Client: The target is adenylate kinase from the Patescibacteria group: MDTQQKHLFFFVGRIASGKETQCVQLAEKLGYTVFSTGGKFREIVASGSLLGNRIKADYERGLLMPSWVANYMLEEFLFNLAPEKGAIFEGSGRDVEQAKVIDEVCTWLGRSYTVLNLDVSEDEVVKRSLLRGRDSTDKDESVIRMRLAEYNRLTKPAIEYFQQLGKCININGEQTPVEVHEEVMRKVTEVLK

The starting nanobody is: QVQLVESGGSLVQPGGSLRLSCAASGRFLEYYDMGWFRQAPGKEREFVAAISGRDGDTNYADSAKGRFTLSRDNTKNTVYLQMNSLKPDDTAVYYCAAGLGSPYGFEEEYIQYWGQGTQVTVSS

The two are predicted to dock like this:
Amino acid sequence: MDTQQKHLFFFVGRIASGKETQCVQLAEKLGYTVFSTGGKFREIVASGSLLGNRIKADYERGLLMPSWVANYMLEEFLFNLAPEKGAIFEGSGRDVEQAKVIDEVCTWLGRSYTVLNLDVSEDEVVKRSLLRGRDSTDKDESVIRMRLAEYNRLTKPAIEYFQQLGKCININGEQTPVEVHEEVMRKVTEVLK
Amino acid sequence: QVQLVESGGSLVQPGGSLRLSCAASGRFLEYYDMGWFRQAPGKEREFVAAISGRDGDTNYADSAKGRFTLSRDNTKNTVYLQMNSLKPDDTAVYYCAAGLGSPYGFEEEYIQYWGQGTQVTVSS
Repeated sequence: MDTQQKHLFFFVGRIASGKETQCVQLAEKLGYTVFSTGGKFREIVASGSLLGNRIKADYERGLLMPSWVANYMLEEFLFNLAPEKGAIFEGSGRDVEQAKVIDEVCTWLGRSYTVLNLDVSEDEVVKRSLLRGRDSTDKDESVIRMRLAEYNRLTKPAIEYFQQLGKCININGEQTPVEVHEEVMRKVTEVLK
Repeated sequence: QVQLVESGGSLVQPGGSLRLSCAASGRFLEYYDMGWFRQAPGKEREFVAAISGRDGDTNYADSAKGRFTLSRDNTKNTVYLQMNSLKPDDTAVYYCAAGLGSPYGFEEEYIQYWGQGTQVTVSS
């Protein structure tokens, strides 16, 4: 009996690009689940497992988790994802090493995937980040720019890796959320033909 | 699909307090910003308060600042609006709202789900 495998989607993009919003909207439209790297770390820390307890102090201090922990959690999720179930990933593929793991594991499992790059300029990211933070916590533009530099060093090469594989589609993220979602749906519909 | 059920609306005296609750059910609730709007008779619906799903930050309309406190209980998927020092001008139907948000805040245009509303009346 043929097993029909669901196509997977990975959202990538700068901070404040609207990835989470678009991820949830697409998941609702497709009936897919969502894998959130940050959400998974939160769950593991809360679980009291051996891994959770070992990373808890670093997680609570806001330190970056090692890429190999992120890879482990992604791999565990993928290995347990039934072929007829789809998923949308956000927060995965933050560097080239993670991008290679995504491609290798999906290829080994025979699961097709597309990376959706939510393209928002650095200036627009700064604008959005400062407007969101004005009421609760001042956010220093220098901190935002530092995170953008980290993106350029680590995540931009990962996106380029997926582009070289022919696995990446760009989405204009400087539209309204509704217009971005309409573009996402058009591109996704084309992929799923 | 997200469903929102408000409760706690009542008649109170000026200077009194009231706590509104909004219980949410559905998928992806942790991604939704949640908050309250209100509509007095003959007026347009106006923003009251919101709490971000991503970071838990709260935002209040000027009319609510210092008097109203919004909180979220993620174990019950419930948002609470504690209203103190109530005035007759606070009389309205209060609507719970949920949306994935806009880049610029909790705006009515981006609200995807609304509750049925709960009446708050502050007698003069």

Consultant: Every structure described here, and every rise, fall or lack of change in affinity, is computed rather than measured.

Client: Numbering sequentially along each chain, what does G101A/I111V do in the binder's CDR3? G101 only grazes target T21, and I111 has no lasting contact.

Consultant: Predicted affinity increases, so this variant becomes the parent. A101 makes a backbone hydrogen bond to T21, while V111 stays out of contact. Elsewhere, binder Y31 gains a hydrogen bond and R54 a salt bridge, both to target E90. Alanine may steady the loop by restricting its backbone, though neither change is tested alone.

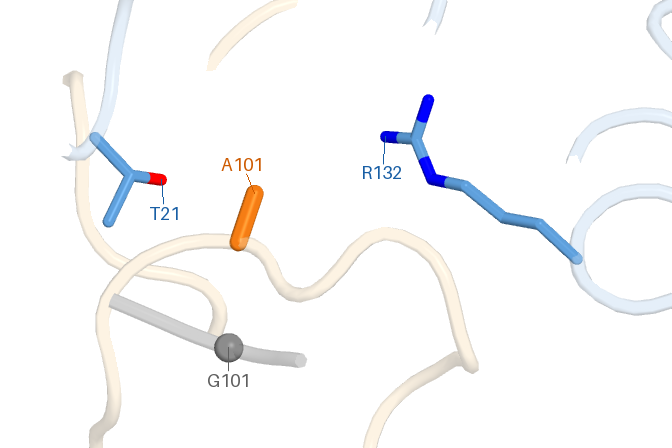
G101A is shown near target T21 and R132, with old side chains gray, new ones orange and target residues blue. Only one of the repeated predictions is pictured each time, with dashes for its possible hydrogen bonds; the text goes by what most predictions agree on, which may be fewer bonds.

Client: What about Y32L in CDR1? The binder's Y32 hydrogen-bonds to target E28.

Consultant: Predicted affinity is essentially unchanged, and the parent stays. Leucine has no hydroxyl to offer and makes no steady contact, which suggests that this bond contributes little.

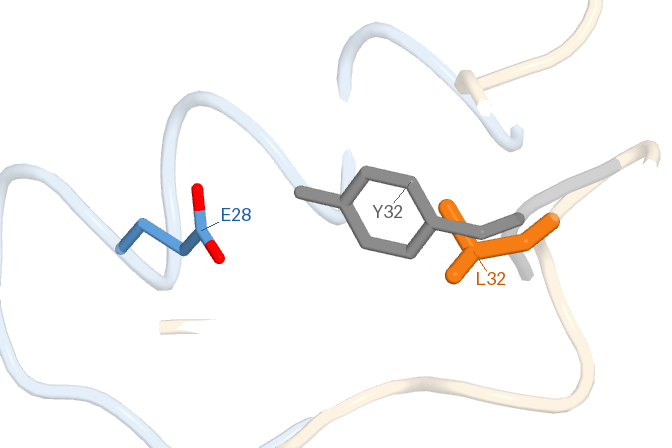
Y32L is shown beside target E28.

Client: And its neighbor, with Y31H? Y31 lies against target E20, V24, V34 and E90, and hydrogen-bonds to E90.

Consultant: Predicted affinity decreases sharply. H31 still touches E20 and V24 and forms a hydrogen bond to E20, but it loses V34 and E90. The smaller, more polar ring probably cannot fill this partly hydrophobic site as tyrosine does.

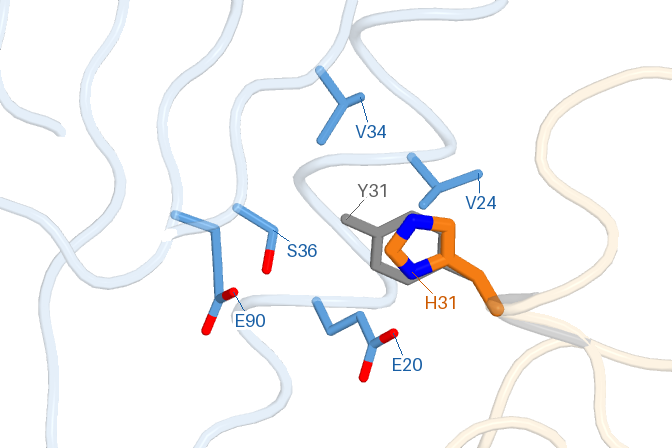
Y31H is shown with target E20, V24, V34, S36 and E90.

Client: How does Y31R/R54P fare? Y31 has those same contacts. R54, in CDR2, hydrogen-bonds to target S36 and pairs with E90, despite sitting near the positive R42.

Consultant: There is a large decrease in predicted affinity, and the binder cannot be placed reliably, so its new contacts are unknown. Losing both an aromatic ring and a salt bridge could explain it, as could proline's constraint on the loop.

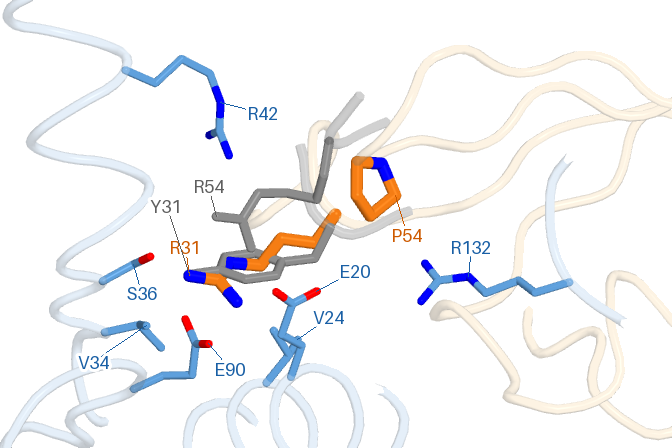
Y31R/R54P is shown with target E20, V24, V34, S36, R42, E90 and R132.

Client: What happens with D33S/S52M? Neither D33 in CDR1 nor S52 in CDR2 touches the target consistently.

Consultant: Predicted affinity increases, and both changes are carried forward. S33 makes no steady contact, and M52 brushes target R132. Binder D57 now rests against R132 and G133, and N59 hydrogen-bonds to the R132 backbone, although A101 loses its bond to T21. CDR2 seems to settle more closely here, but the credit cannot be divided between the changes.

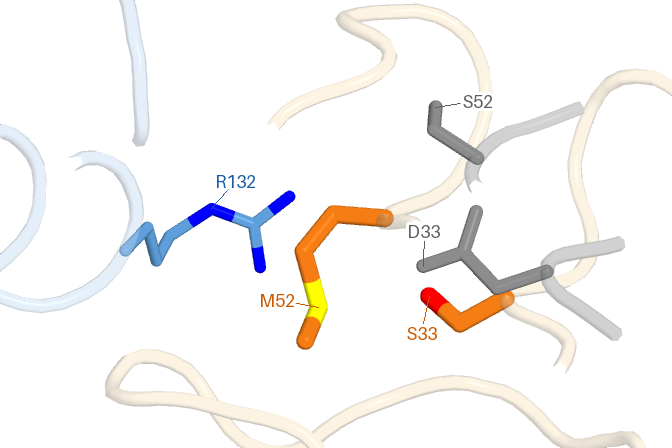
D33S/S52M is shown with target R132.

Client: And Q112D? Q112 is in CDR3, with no regular target contact.

Consultant: This brings an increase in predicted affinity and gives us a new parent. D112 also stays clear of the target. Binder L100 gains a backbone hydrogen bond to T21 and A101 meets P177, while binder Y32 loses its bond to E28 and P103 leaves R128. The effect may come through loop shape or overall charge; the contacts do not settle it.

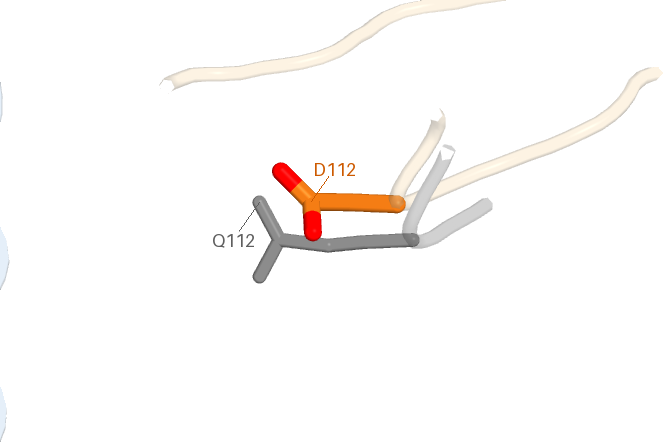
Q112D is shown with no target residue near enough to draw.

Client: What does F28D do? F28, in CDR1, nestles against target V24, E28 and V34.

Consultant: Predicted affinity decreases steeply, and no dependable binding position emerges. Aspartate is a likely mismatch, since it would bring a negative charge to hydrophobic valines and an acidic glutamate.

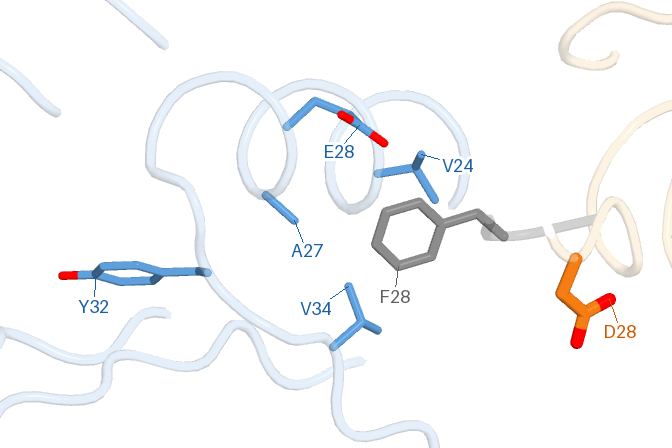
F28D is overlaid on the parent's pose, with target V24, A27, E28, Y32 and V34.

Client: How about F28S/S102Q? F28 covers that same patch, and S102 in CDR3 hydrogen-bonds to target R132 through both backbone and side chain.

Consultant: Again predicted affinity decreases greatly. S28 has no lasting contact, Q102 only skims R132, and binder D55 switches its salt bridge from R132 to R42. Either change could be responsible, but together with F28D this suggests that position 28 needs hydrophobic bulk.

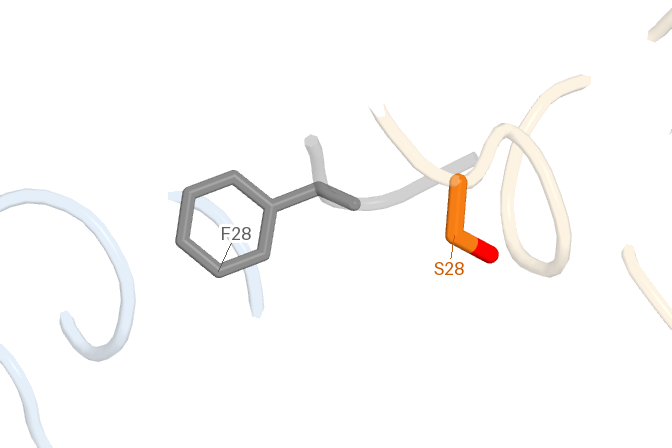
F28S is shown with the parent overlaid on the variant's pose and no target residue near enough to draw.

Client: And Y31R/T58R? In the current parent, Y31 rests on target E20 and V24, while T58 in CDR2 lightly touches D135.

Consultant: The decrease in predicted affinity is large, and the binder's placement is uncertain. Arginine might seem suited to these acidic neighbors, but it probably cannot replace the ring of Y31 against V24. The share due to T58R is unknown.

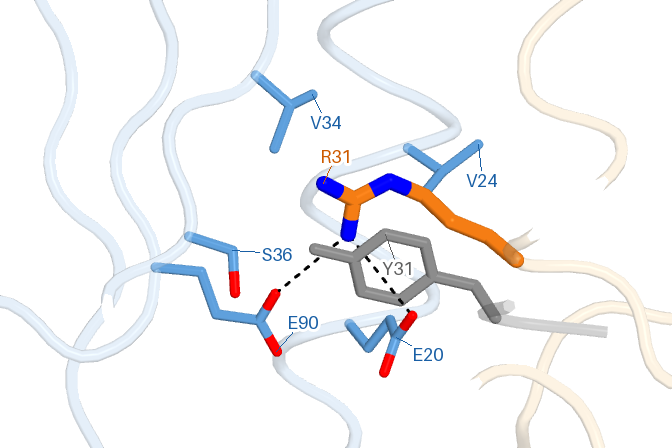
Y31R is shown with target E20, V24, V34, S36 and E90.

Client: What comes of E30D/E109K? E30 in CDR1 forms a salt bridge with target R42, and E109 in CDR3 has no stable contact.

Consultant: Predicted affinity holds about level, so the parent is retained. D30 keeps the salt bridge, K109 stays out of contact, and binder R54 picks up contact with E20. The charge reversal is probably tolerated because position 109 lies outside the interface.

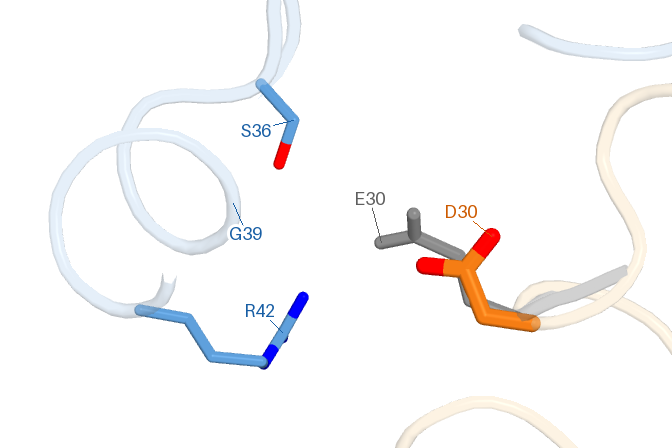
E30D is shown with target S36, G39 and R42.

Client: What about Y104W in CDR3? Y104 hydrogen-bonds to target E124 and fits against E124, K127, R128 and L131.

Consultant: Predicted affinity decreases substantially. W104 makes only glancing contacts, with E124, R128, L131, R132, Q175 and P177. Binder P103 gains R128, but N59 loses R134, A101 loses P177, and S102 loses its backbone bond to R132. The bulkier ring, lacking tyrosine's hydroxyl, seems to sit poorly on this helix and disturb its neighbors.

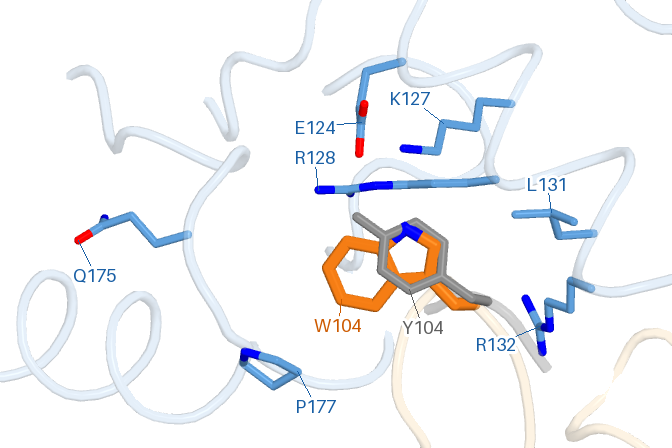
Y104W is shown with target E124, K127, R128, L131, R132, Q175 and P177.

Client: And R54D/S102L? R54 bonds to target S36 and E90, close to R42, while S102 hydrogen-bonds to R132.

Consultant: This variant shows a large decrease in predicted affinity. D54 finds a salt bridge with R132 but sits near the like-charged E20, and L102 has no steady contact. Binder M52 loses R132, D57 loses G133, and K65 loses its salt bridge to D135. New contacts from P103 to R132 and Y104 to P177 apparently cannot make up for the disrupted polar network.

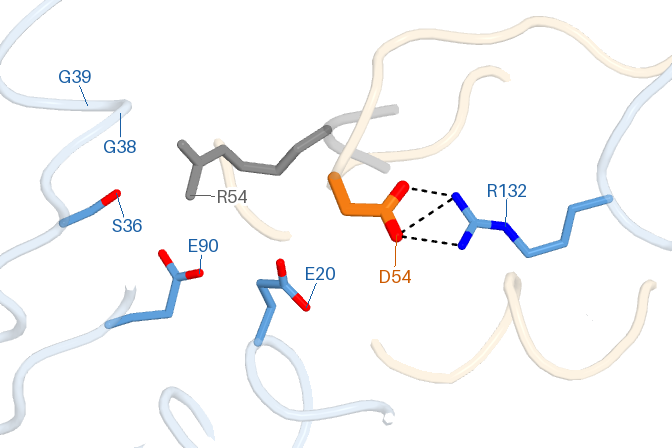
R54D is shown with target E20, S36, G38, G39, E90 and R132.

Client: How does Y31D/Y110F do? Y31 contacts target E20 and V24, and Y110 in CDR3 leans on P177.

Consultant: Predicted affinity decreases heavily, with no trustworthy arrangement of the complex. Y31D is the likelier cause, since it removes the ring and puts an acid near E20. Y110F removes only a hydroxyl, but it cannot be judged separately.

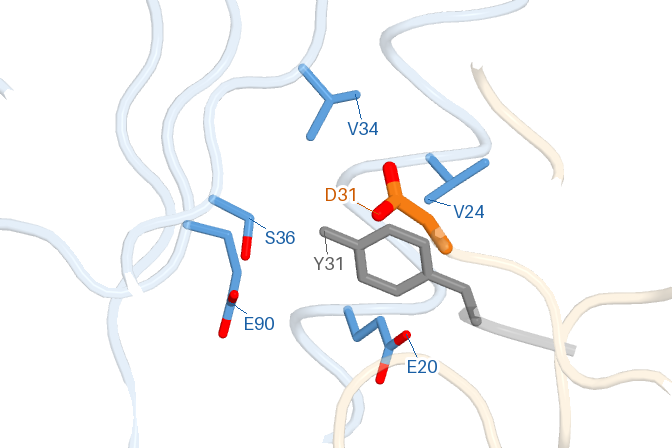
Y31D is shown with target E20, V24, V34, S36 and E90.

Client: What about E30D alone, at the salt bridge to target R42?

Consultant: Predicted affinity scarcely moves, and the parent stands. This time the shorter D30 makes only faint contact with R42. The outcome is similar with or without the salt bridge, so that pairing probably matters little.

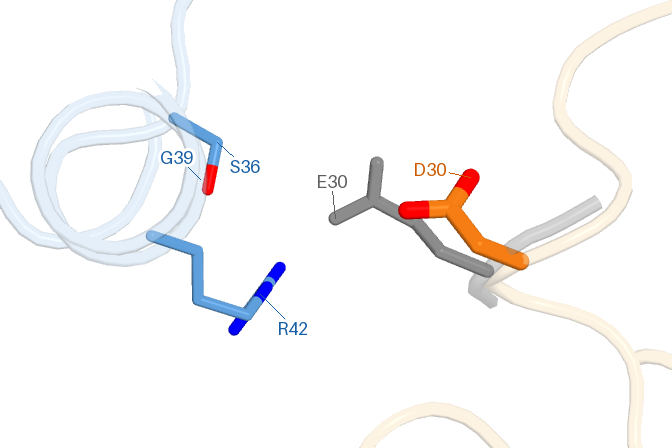
E30D is shown alongside target S36, G39 and R42.

Client: And T58D/A101G? T58 grazes target D135, and A101 sits against P177.

Consultant: Predicted affinity decreases by a wide margin. D58 makes a backbone hydrogen bond to S136, and G101 keeps only slight contact with P177. Binder Y32 regains E28 and P103 regains R128, but M52 loses R132, and R54 trades its bonds to S36 and E90 for contact with R42. Glycine may loosen CDR3, or the new acid near D135 may shift CDR2.

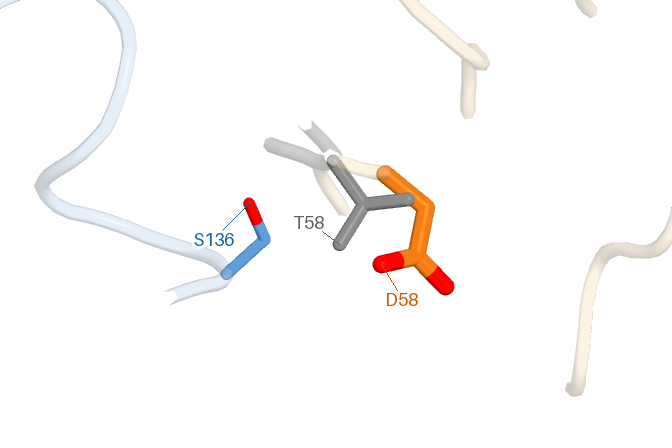
T58D is shown with target S136.

Client: What does L100F/S102L give? L100 in CDR3 touches target V24 and makes a backbone hydrogen bond to T21, while S102 bonds to R132.

Consultant: It gives a large decrease in predicted affinity. F100 spreads over T21, V24 and Q25 without the backbone bond, and L102 merely brushes T21 and R132. Binder A101 and P103 lose P177 and M52 loses R132, though P103 gains R128 and Y104 gains P177. The added bulk likely displaces the loop and costs it hydrogen bonds.

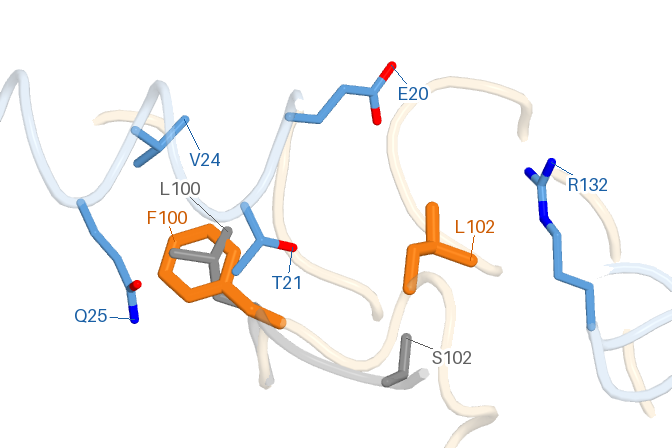
L100F/S102L is shown with target E20, T21, V24, Q25 and R132.

Client: How about E30D/P103Y? E30 pairs with target R42, and P103 in CDR3 rests on P177.

Consultant: Predicted affinity decreases, though less than with the other losses so far. D30 keeps the salt bridge, while Y103 contacts R128, T176 and P177 and hydrogen-bonds to the Q175 backbone. E30D alone is neutral, which points to P103Y. The added contacts do not explain the loss, but proline may help hold the loop's shape.

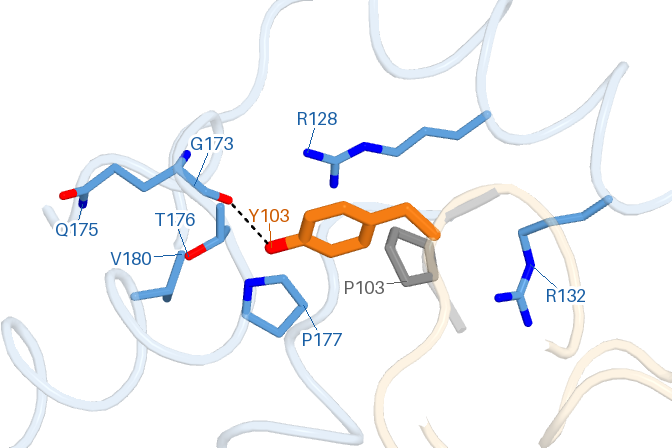
P103Y is shown with target R128, R132, G173, Q175, T176, P177 and V180.

Client: And D57S/Y110D? D57 in CDR2 lies against target R132 and G133 and forms a salt bridge with K139. Y110 touches P177.

Consultant: Predicted affinity decreases markedly. S57 hydrogen-bonds to the R132 backbone but loses K139, and D110 has no steady contact. Binder M52 loses R132, K65 loses D135, and the backbone bond to T21 passes from L100 to A101. Giving up the charge pair, the ring on P177, or both is the likely cause.

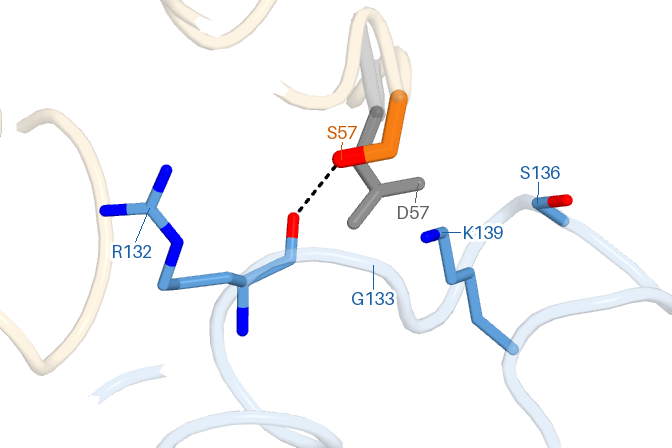
D57S is shown with target R132, G133, S136 and K139.

Client: Which design comes out best overall?

Consultant: The parent carrying D33S/S52M/G101A/I111V/Q112D. Its predicted affinity is far above that of the starting design, and its interface is modelled with confidence.

Its sequence is: QVQLVESGGSLVQPGGSLRLSCAASGRFLEYYSMGWFRQAPGKEREFVAAIMGRDGDTNYADSAKGRFTLSRDNTKNTVYLQMNSLKPDDTAVYYCAAGLASPYGFEEEYVDYWGQGTQVTVSS

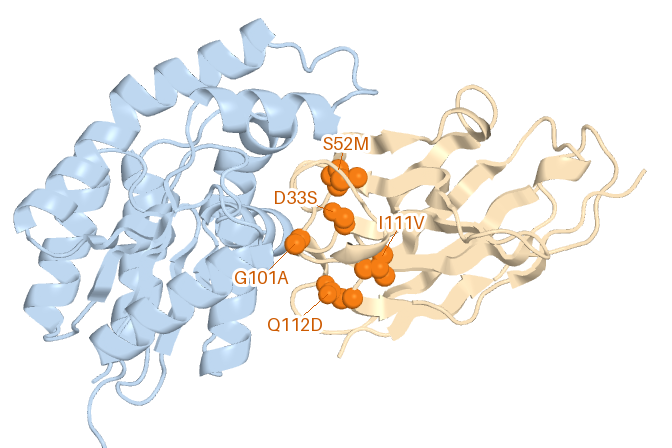
The whole final complex is shown with the target pale blue, the binder pale orange and side chains that differ from the start as orange spheres.

Client: So what does this target want from a binder?

Consultant: The predictions favor large aromatic side chains at specific sites: binder F28 over target V24, E28 and V34, Y31 against E20 and V24, and Y104 along E124, K127, R128 and L131, with a hydrogen bond to E124. Single changes support each of these positions.

Evidence from combined changes favors keeping the binder's polar network: positive R54 at target S36 and E90, negative D57 at K139, and small, hydrogen-bonding S102 at R132. Binder M52, D55 and N59 also gather around R132, while framework Y60 and K65 hold D135. In CDR3, the predictions favor leucine at 100 against T21 and V24, with compact A101 and P103 and aromatic Y110 at P177.

Binder positions 30, 32 and 109 tolerate the changes tried. The predictions argue against small or charged replacements at 28 and 31, an acid at 54, and extra bulk at 100 or 102 to 104, even where a larger side chain reaches more of the target.